Q: The target is a YhcG N-terminal domain-containing protein from unclassified Deltaproteobacteria.

Target sequence: MSDLATSPDYRAFLAELKARVRHAQLRAALSVNQEMILLYWSIGQDIRAQQAALGWGSKVIPLLAQYLRVAFPDMRGFSERNLRFMRQFAEVWPDPAIVKQLVSQLRLWG

Starting minibinder: MTKEELEKELEKILKIVKKKLGLSEDVYNILKKMAYAIAEAYDKGIIPEEKLPEAIMGLKILAKILK

Backbone model:
């Protein structure tokens, strides 16, 4: 088994994902539901892209869940189950323009 | 199909999903807002009728994530 956790590509993917989560945390104080839904969608899209491009195996999601829970212990939603749902979410809603438009309307409803 | 008819259909779906997944009122209200946004996008021609099944599936998956 190649050691996915030490792969330079996987470490870069994880670092970028952590940065994106931190930015969403900061914006969540201003628009909680909007930022979190966009974050979940973007995580799903990135998992889709990396699995397609790099052929990562069945361990990518469990390992990601482990690392995200360690990095962000106060956040909920980073279970393996939810990460699989996030990937599926991005599969059925693949157009980022439509996703961003739909989510932007949540702010208008208060 | 009209925007109002779609809103009613989406609310029926969300009531079933709420009961099946045990969703809180807060999560249910978020999903209702998303459903209204979908209906508005449909009315404006942004989401064509043939894409409504995918929109509905995405709403159901979001319910599972937010549960």
């Amino acid at each position: 088994m190649s050691d996915l956790a030490t792969s330079p590509d996987y470490r870069a993917f994880l670092a970028e994902l952590k940065a994106r989560v931190r930015h969403a945390q900061l914006r969540a104080a201003l628009s909680v539901n909007q930022e979190m839904i966009l974050l979940y969608w973007s995580i799903g899209q990135d998992i889709r892209a990396q699995q397609a491009a790099l052929g990562w195996g069945s361990k990518v999601i469990p390992l990601l869940a482990q690392y995200l829970r360690v990095a962000f212990p106060d956040m909920r939603g980073f279970s393996e189950r939810n990460l699989r749902f996030m990937r599926q979410f991005a599969e059925v809603w693949p157009d980022p323009a439509i996703v961003k438009q739909l989510v932007s309307q949540l702010r208008l409803w208060g | 199909m009209t925007k109002e008819e779609l809103e009613k259909e989406l609310e029926k779906i969300l009531k079933i999903v709420k009961k099946k997944l045990g969703l809180s009122e807060d999560v249910y209200n978020i999903l209702k807002k998303m459903a209204y946004a979908i209906a508005e996008a449909y009315d404006k021609g942004i989401i064509p009728e043939e894409k409504l099944p995918e929109a509905i599936m995405g709403l159901k998956i979001l319910a599972k994530i937010l549960k």

A: All structures and binding outcomes here come from computed models of the complex, not from measurements.

Q: The first trial is I30T. The binder's Ile30, in helix 2, rests against the target's Asn33. What happens?

A: Predicted affinity is about the same, so the starting design remains the baseline. Thr30 still meets Asn33 and adds a hydrogen bond, which may offset the nonpolar surface it gives up.

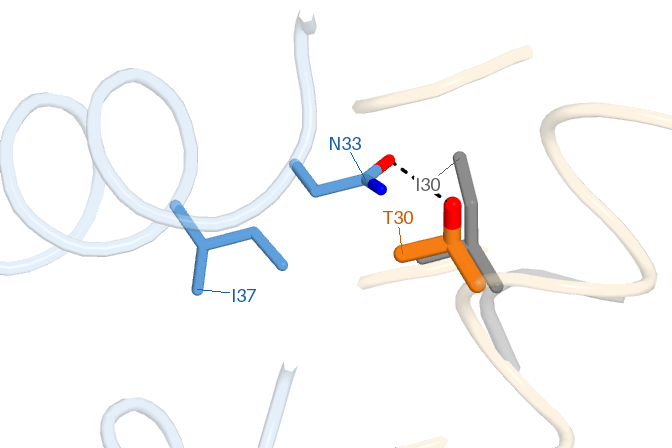
I30T near the target's Asn33 and Ile37, with the old side chain gray, the new one orange and target residues blue. Dashes in these pictures mark polar contacts in a single prediction; a bond that most other predictions lack is treated as absent in the text.

Q: Next is I46Y+I47S, in a binder loop. Ile46 grazes the target's Ile98 and Gln101, while Ile47 sits against its Leu102.

A: Predicted affinity is much lower. Tyr46 reaches Gln101, but Ser47 makes no stable contact, and the binder's Ala55 loses its backbone hydrogen bond to the target's Trp93. Uncovering Leu102 may be the cost, though either mutation could be responsible.

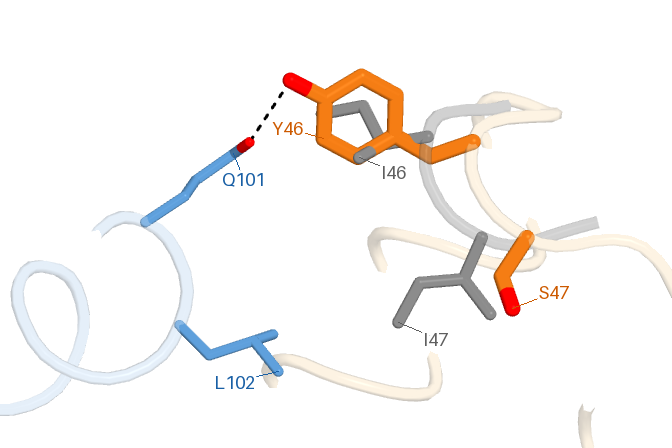
I46Y+I47S beside the target's Gln101 and Leu102.

Q: What about L62I+K64R, in helix 3? Leu62 touches the target's Ile37 and Phe89, and Lys64 lies along its Phe85.

A: The pair gives far lower predicted affinity. Both new residues keep the same partners, so their own contacts don't explain it. Elsewhere, the binder's Ile30 gains the target's Leu30, but Met34 leaves the target's Leu102 and Val103, and the Ala55 hydrogen bond disappears. The binder may sit differently.

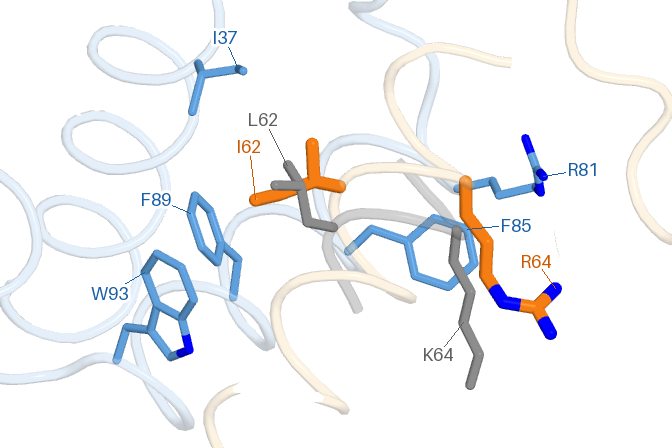
L62I+K64R with the target's Ile37, Phe85 and Phe89.

Q: K33L+I38T changes helix 2, where Lys33 meets the target's Leu106 and Trp109, and Ile38 meets its Trp93 and Leu102.

A: Predicted affinity ends up much lower. Leu33 contacts the target's Leu30 and Trp109, while Thr38 only brushes Leu102, and the Ala55 hydrogen bond is lost. Threonine may be too small and polar for this hydrophobic patch, but its effect is not isolated.

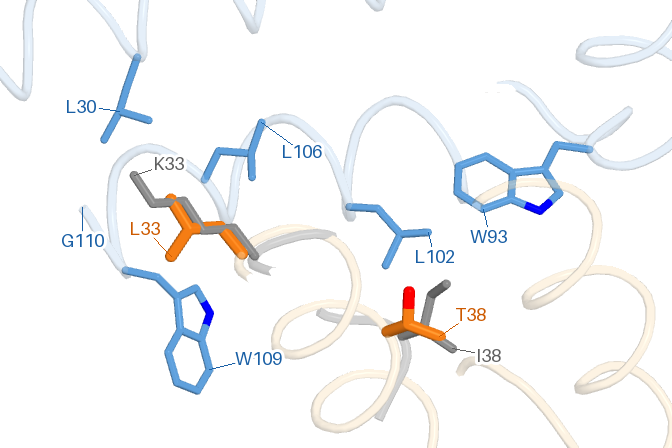
K33L+I38T among the target's Leu30, Trp93, Leu102, Leu106 and Trp109.

Q: How does L66M fare? Leu66, near the end of helix 3, hardly reaches the target's Tyr40.

A: Predicted affinity is higher, and L66M joins the baseline. Met66 settles against the target's Ile37. Its longer, unbranched side chain probably reaches nonpolar surface that leucine could not.

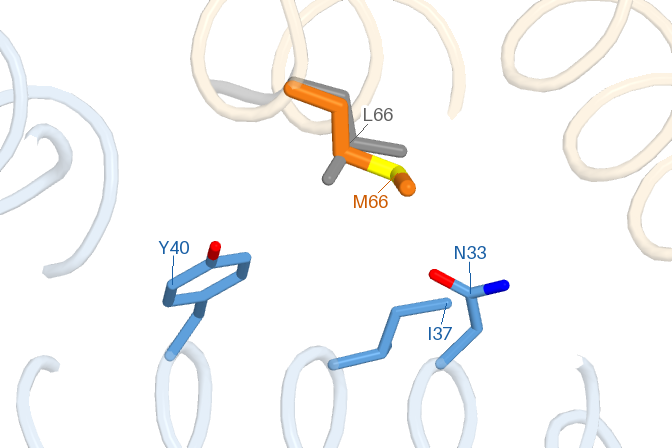
L66M near the target's Asn33, Ile37 and Tyr40.

Q: Now K33R+A41N. In this baseline, Lys33 only skims the target's Leu30, Leu106, Trp109 and Gly110, and Ala41 skims its Leu102.

A: Together they give higher predicted affinity, and both are carried forward. Arg33 lies against Leu30, Leu106 and Trp109 and hydrogen-bonds to the backbone of the latter two, while its own backbone also bonds to Trp109. Asn41 touches Leu102 and hydrogen-bonds to the target's Gln101 and Gln105. The binder's Glu40 gains Trp109, though its Ala37 leaves Gln105. Both new side chains seem to suit places where polar groups border hydrophobic surface, and neither can take sole credit.

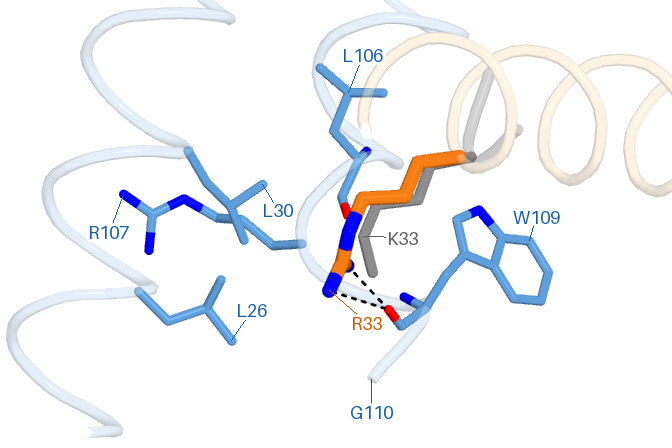
K33R with the target's Leu30, Leu106 and Trp109.

Q: What does A55M do? The binder's Ala55, in helix 3, bonds through its backbone to the target's Trp93.

A: It leaves predicted affinity essentially unchanged, and the baseline stands. Met55 keeps the bond and adds packing on Trp93. However, Arg33 loses its bond to the Trp109 backbone and Asn41 slips off Leu102, perhaps cancelling the gain.

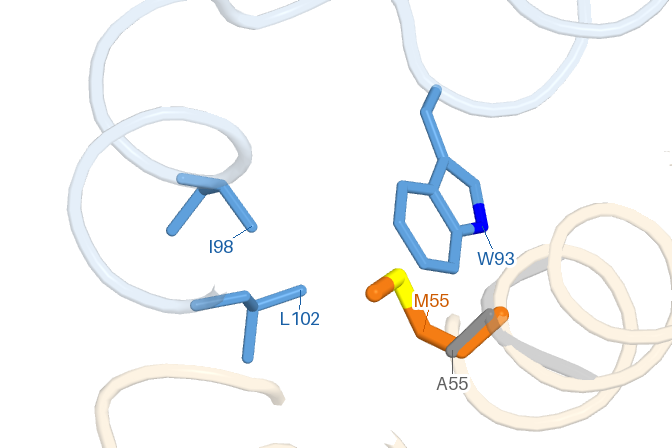
A55M near the target's Trp93, Ile98 and Leu102.

Q: Take N41E+I61V. Asn41 bonds to the target's Gln101 and Gln105 and touches Leu102; Ile61 nestles among its Phe85, Gln88, Phe89 and Val92.

A: Predicted affinity holds about level, so neither is kept. Glu41 preserves those contacts and also leans on Gln101, while Val61 gives up only Val92. The binder's Ala37 regains Gln105 as its Glu40 leaves Trp109. Each replacement appears to retain the essential chemistry: hydrogen bonding at 41 and nonpolar packing at 61.

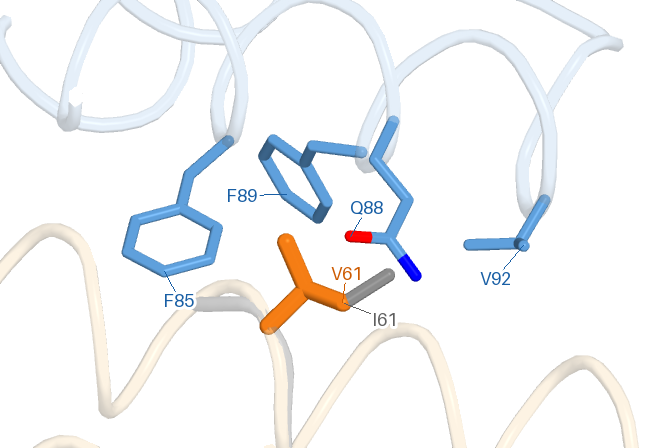
I61V with the target's Phe85, Gln88, Phe89 and Val92.

Q: And I61G+K64P? Ile61 occupies that same patch, and the binder's Lys64 shares the target's Phe85 with it.

A: Predicted affinity is far lower, and no reliable binding arrangement emerges. Glycine removes the packing side chain, and proline lacks the backbone hydrogen a helix needs, so either could undermine helix 3.

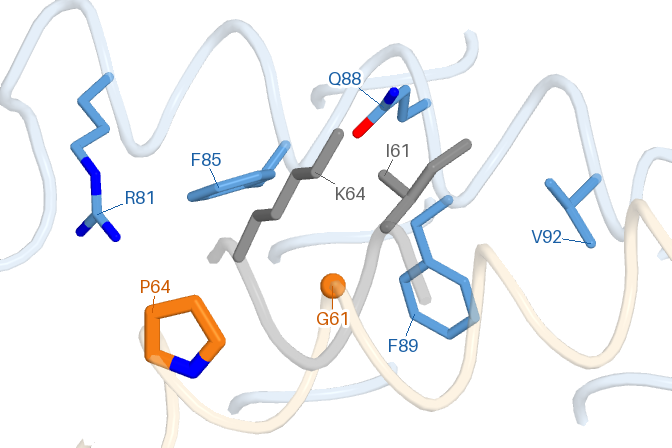
I61G+K64P beside the target's Phe85, Gln88, Phe89 and Val92.

Q: In R33E+A37P, the binder residues replaced are Arg33, which engages the target's Leu30, Leu106 and Trp109, and Ala37, which touches its Leu102.

A: The result is much lower predicted affinity, with the binder's placement too uncertain to read contacts. Glutamate cannot donate arginine's side-chain hydrogen bonds, and proline may distort helix 2. The trial cannot separate these explanations.

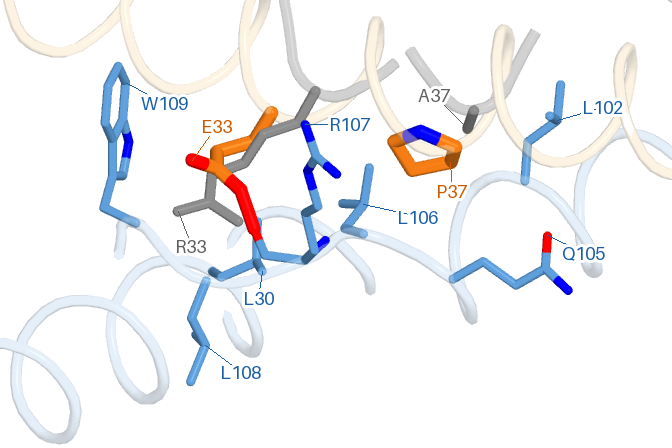
R33E+A37P near the target's Leu30, Leu102, Leu106 and Trp109.

Q: E40D shortens the binder's Glu40, which rests on the target's Trp109. Does that matter?

A: Predicted affinity scarcely moves, and Glu40 stays. Asp40 keeps Trp109 and hydrogen-bonds to the target's Gln105, which the binder's Ala37 also touches again. The new bond may merely replace one with water.

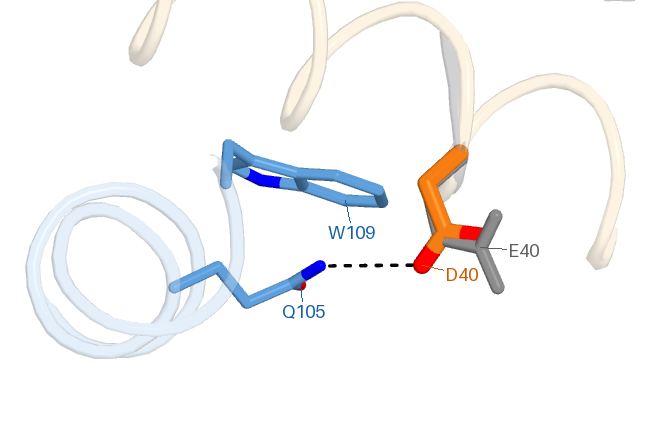
E40D with the target's Gln105 and Trp109.

Q: What about A55L+L59F? Ala55 has its backbone bond to the target's Trp93, which Leu59 just grazes.

A: There is no real change in predicted affinity or in the baseline. Leu55 keeps the bond and packs against Trp93, while Phe59 remains marginal. The binder's Met57 takes over the target's Val92 from Ile61. As with methionine, extra bulk at 55 seems to fit without adding much.

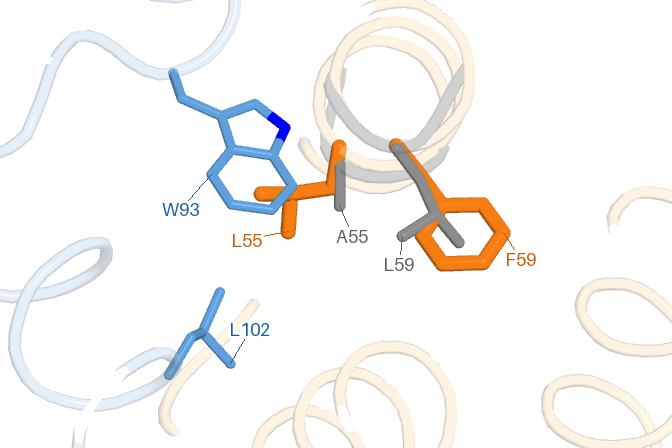
A55L+L59F near the target's Trp93 and Leu102.

Q: Next comes R33K+N41G. Arg33 bonds to the target's backbone at Leu106 and Trp109, and Asn41 to its Gln101 and Gln105.

A: Far lower predicted affinity follows. Lys33 touches the target's Leu30 and Trp109 without those bonds, Gly41 has no lasting contact, and the Ala55 hydrogen bond goes too. This supports the value of the Arg33 and Asn41 pair, although glycine may also loosen the helix.

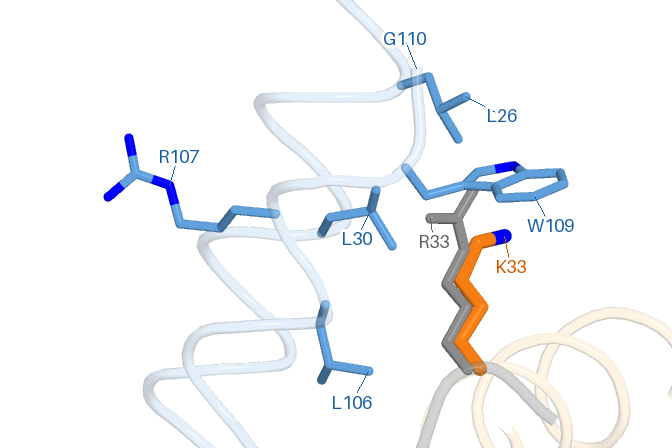
R33K with the target's Leu30, Leu106 and Trp109.

Q: How about E54S? The binder's Glu54, in helix 3, makes a backbone hydrogen bond to the target's Trp93.

A: Predicted affinity is comparable, and the baseline keeps Glu54. Ser54 makes the same bond, which suggests that the glutamate side chain contributes little.

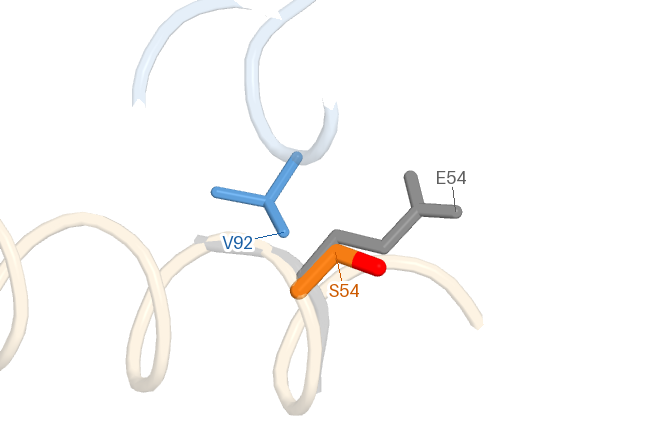
E54S beside the target's Val92.

Q: M57R+L62K alters helix 3, where Met57 brushes the target's Val92 and Leu62 presses against its Ile37 and Phe89.

A: Predicted affinity is much lower, and the models find no convincing complex. Burying lysine's charge against Ile37 and Phe89 would probably be costly, but Arg57 may contribute too.

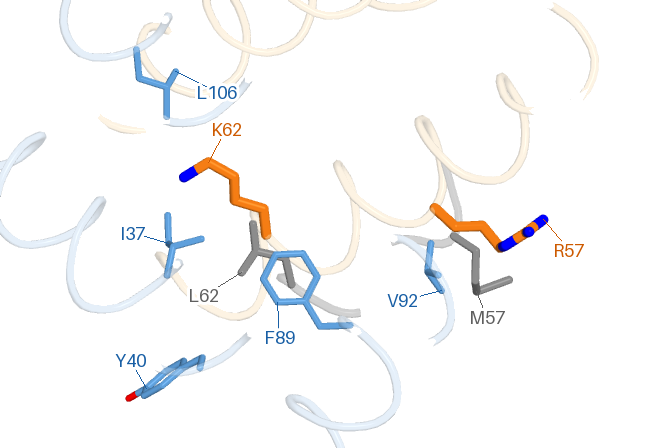
M57R+L62K near the target's Ile37, Phe89 and Val92.

Q: Consider I30W+E54F. Ile30 lies against the target's Asn33, and Glu54 has its backbone bond to Trp93.

A: These make predicted affinity far lower. Trp30 keeps Asn33 and reaches the target's Leu106, and Phe54 retains the bond. The binder's Met57 gains Val92, but Arg33 loses its bond to Leu106, Met34 leaves Val103 and Glu40 leaves Trp109. Tryptophan may crowd helix 2 out of position, though Phe54 cannot be ruled out.

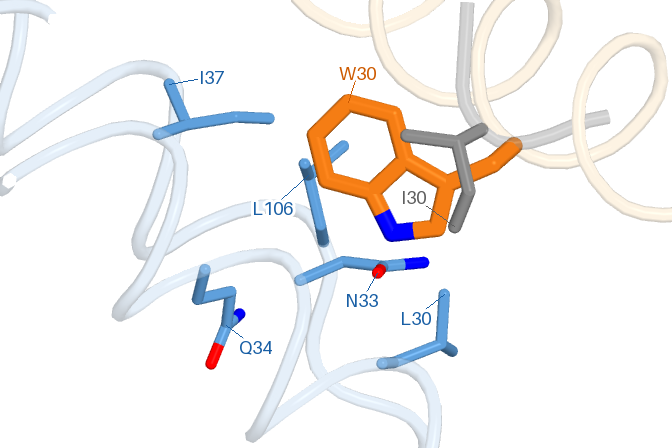
I30W with the target's Leu30, Asn33 and Leu106.

Q: What happens with E54S+I61Q? Glu54 bonds to the target's Trp93, and Ile61 contacts its Phe85, Gln88, Phe89 and Val92.

A: Predicted affinity is much lower, with no dependable placement for the binder. Since E54S alone makes little difference, I61Q is the likely cause. A polar amide presumably suits this largely hydrophobic patch poorly, whereas valine preserves its character.

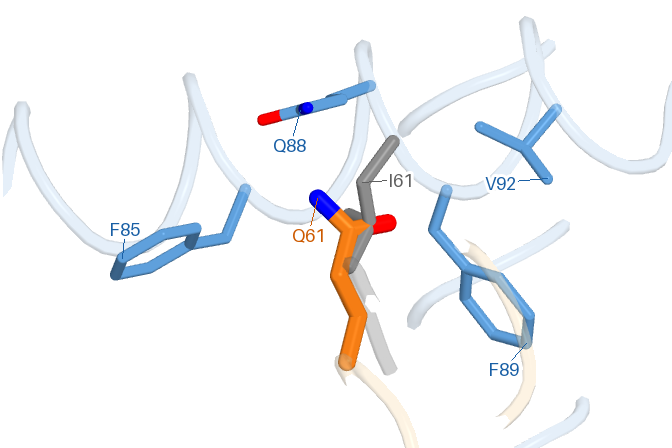
I61Q among the target's Phe85, Gln88, Phe89 and Val92.

Q: Which design is best overall?

A: The one carrying K33R+A41N+L66M. Its predicted affinity is much higher than the starting design's, and its interface is modelled with confidence.

Final sequence: MTKEELEKELEKILKIVKKKLGLSEDVYNILKRMAYAIAENYDKGIIPEEKLPEAIMGLKILAKIMK

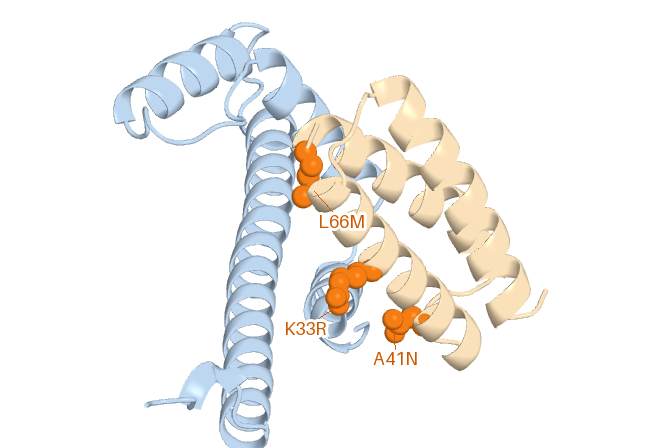
The final complex, with the target pale blue, the binder pale orange and side chains that differ from the start as orange spheres.

Q: What does this target want from a binder?

A: The predictions favor a hydrophobic center with hydrogen bonds around it. On binder helix 3, Ile61, Leu62 and Ile65 cover the patch around the target's Phe85 and Phe89, and Met66 extends the packing on its Ile37. Position 61 appears to need a nonpolar side chain, and the backbone at 54 and 55 should stay bonded to the target's Trp93.

On helix 2, Met34, Ala37 and Ile38 supply nonpolar contacts around the target's Leu102. Arginine at 33, reaching the target's backbone at Leu106 and Trp109, is favored together with asparagine or perhaps glutamate at 41, facing its Gln101 and Gln105. Binder positions 30, 40, 54 and 55 accept some substitutions without predicted gain.

The predictions argue against polar or charged residues at 38, 47, 61 and 62, proline or glycine in the contacting helices, and great bulk at 30, though most of that evidence comes from paired mutations. Even a conservative pair such as L62I+K64R can sharply lower predicted affinity.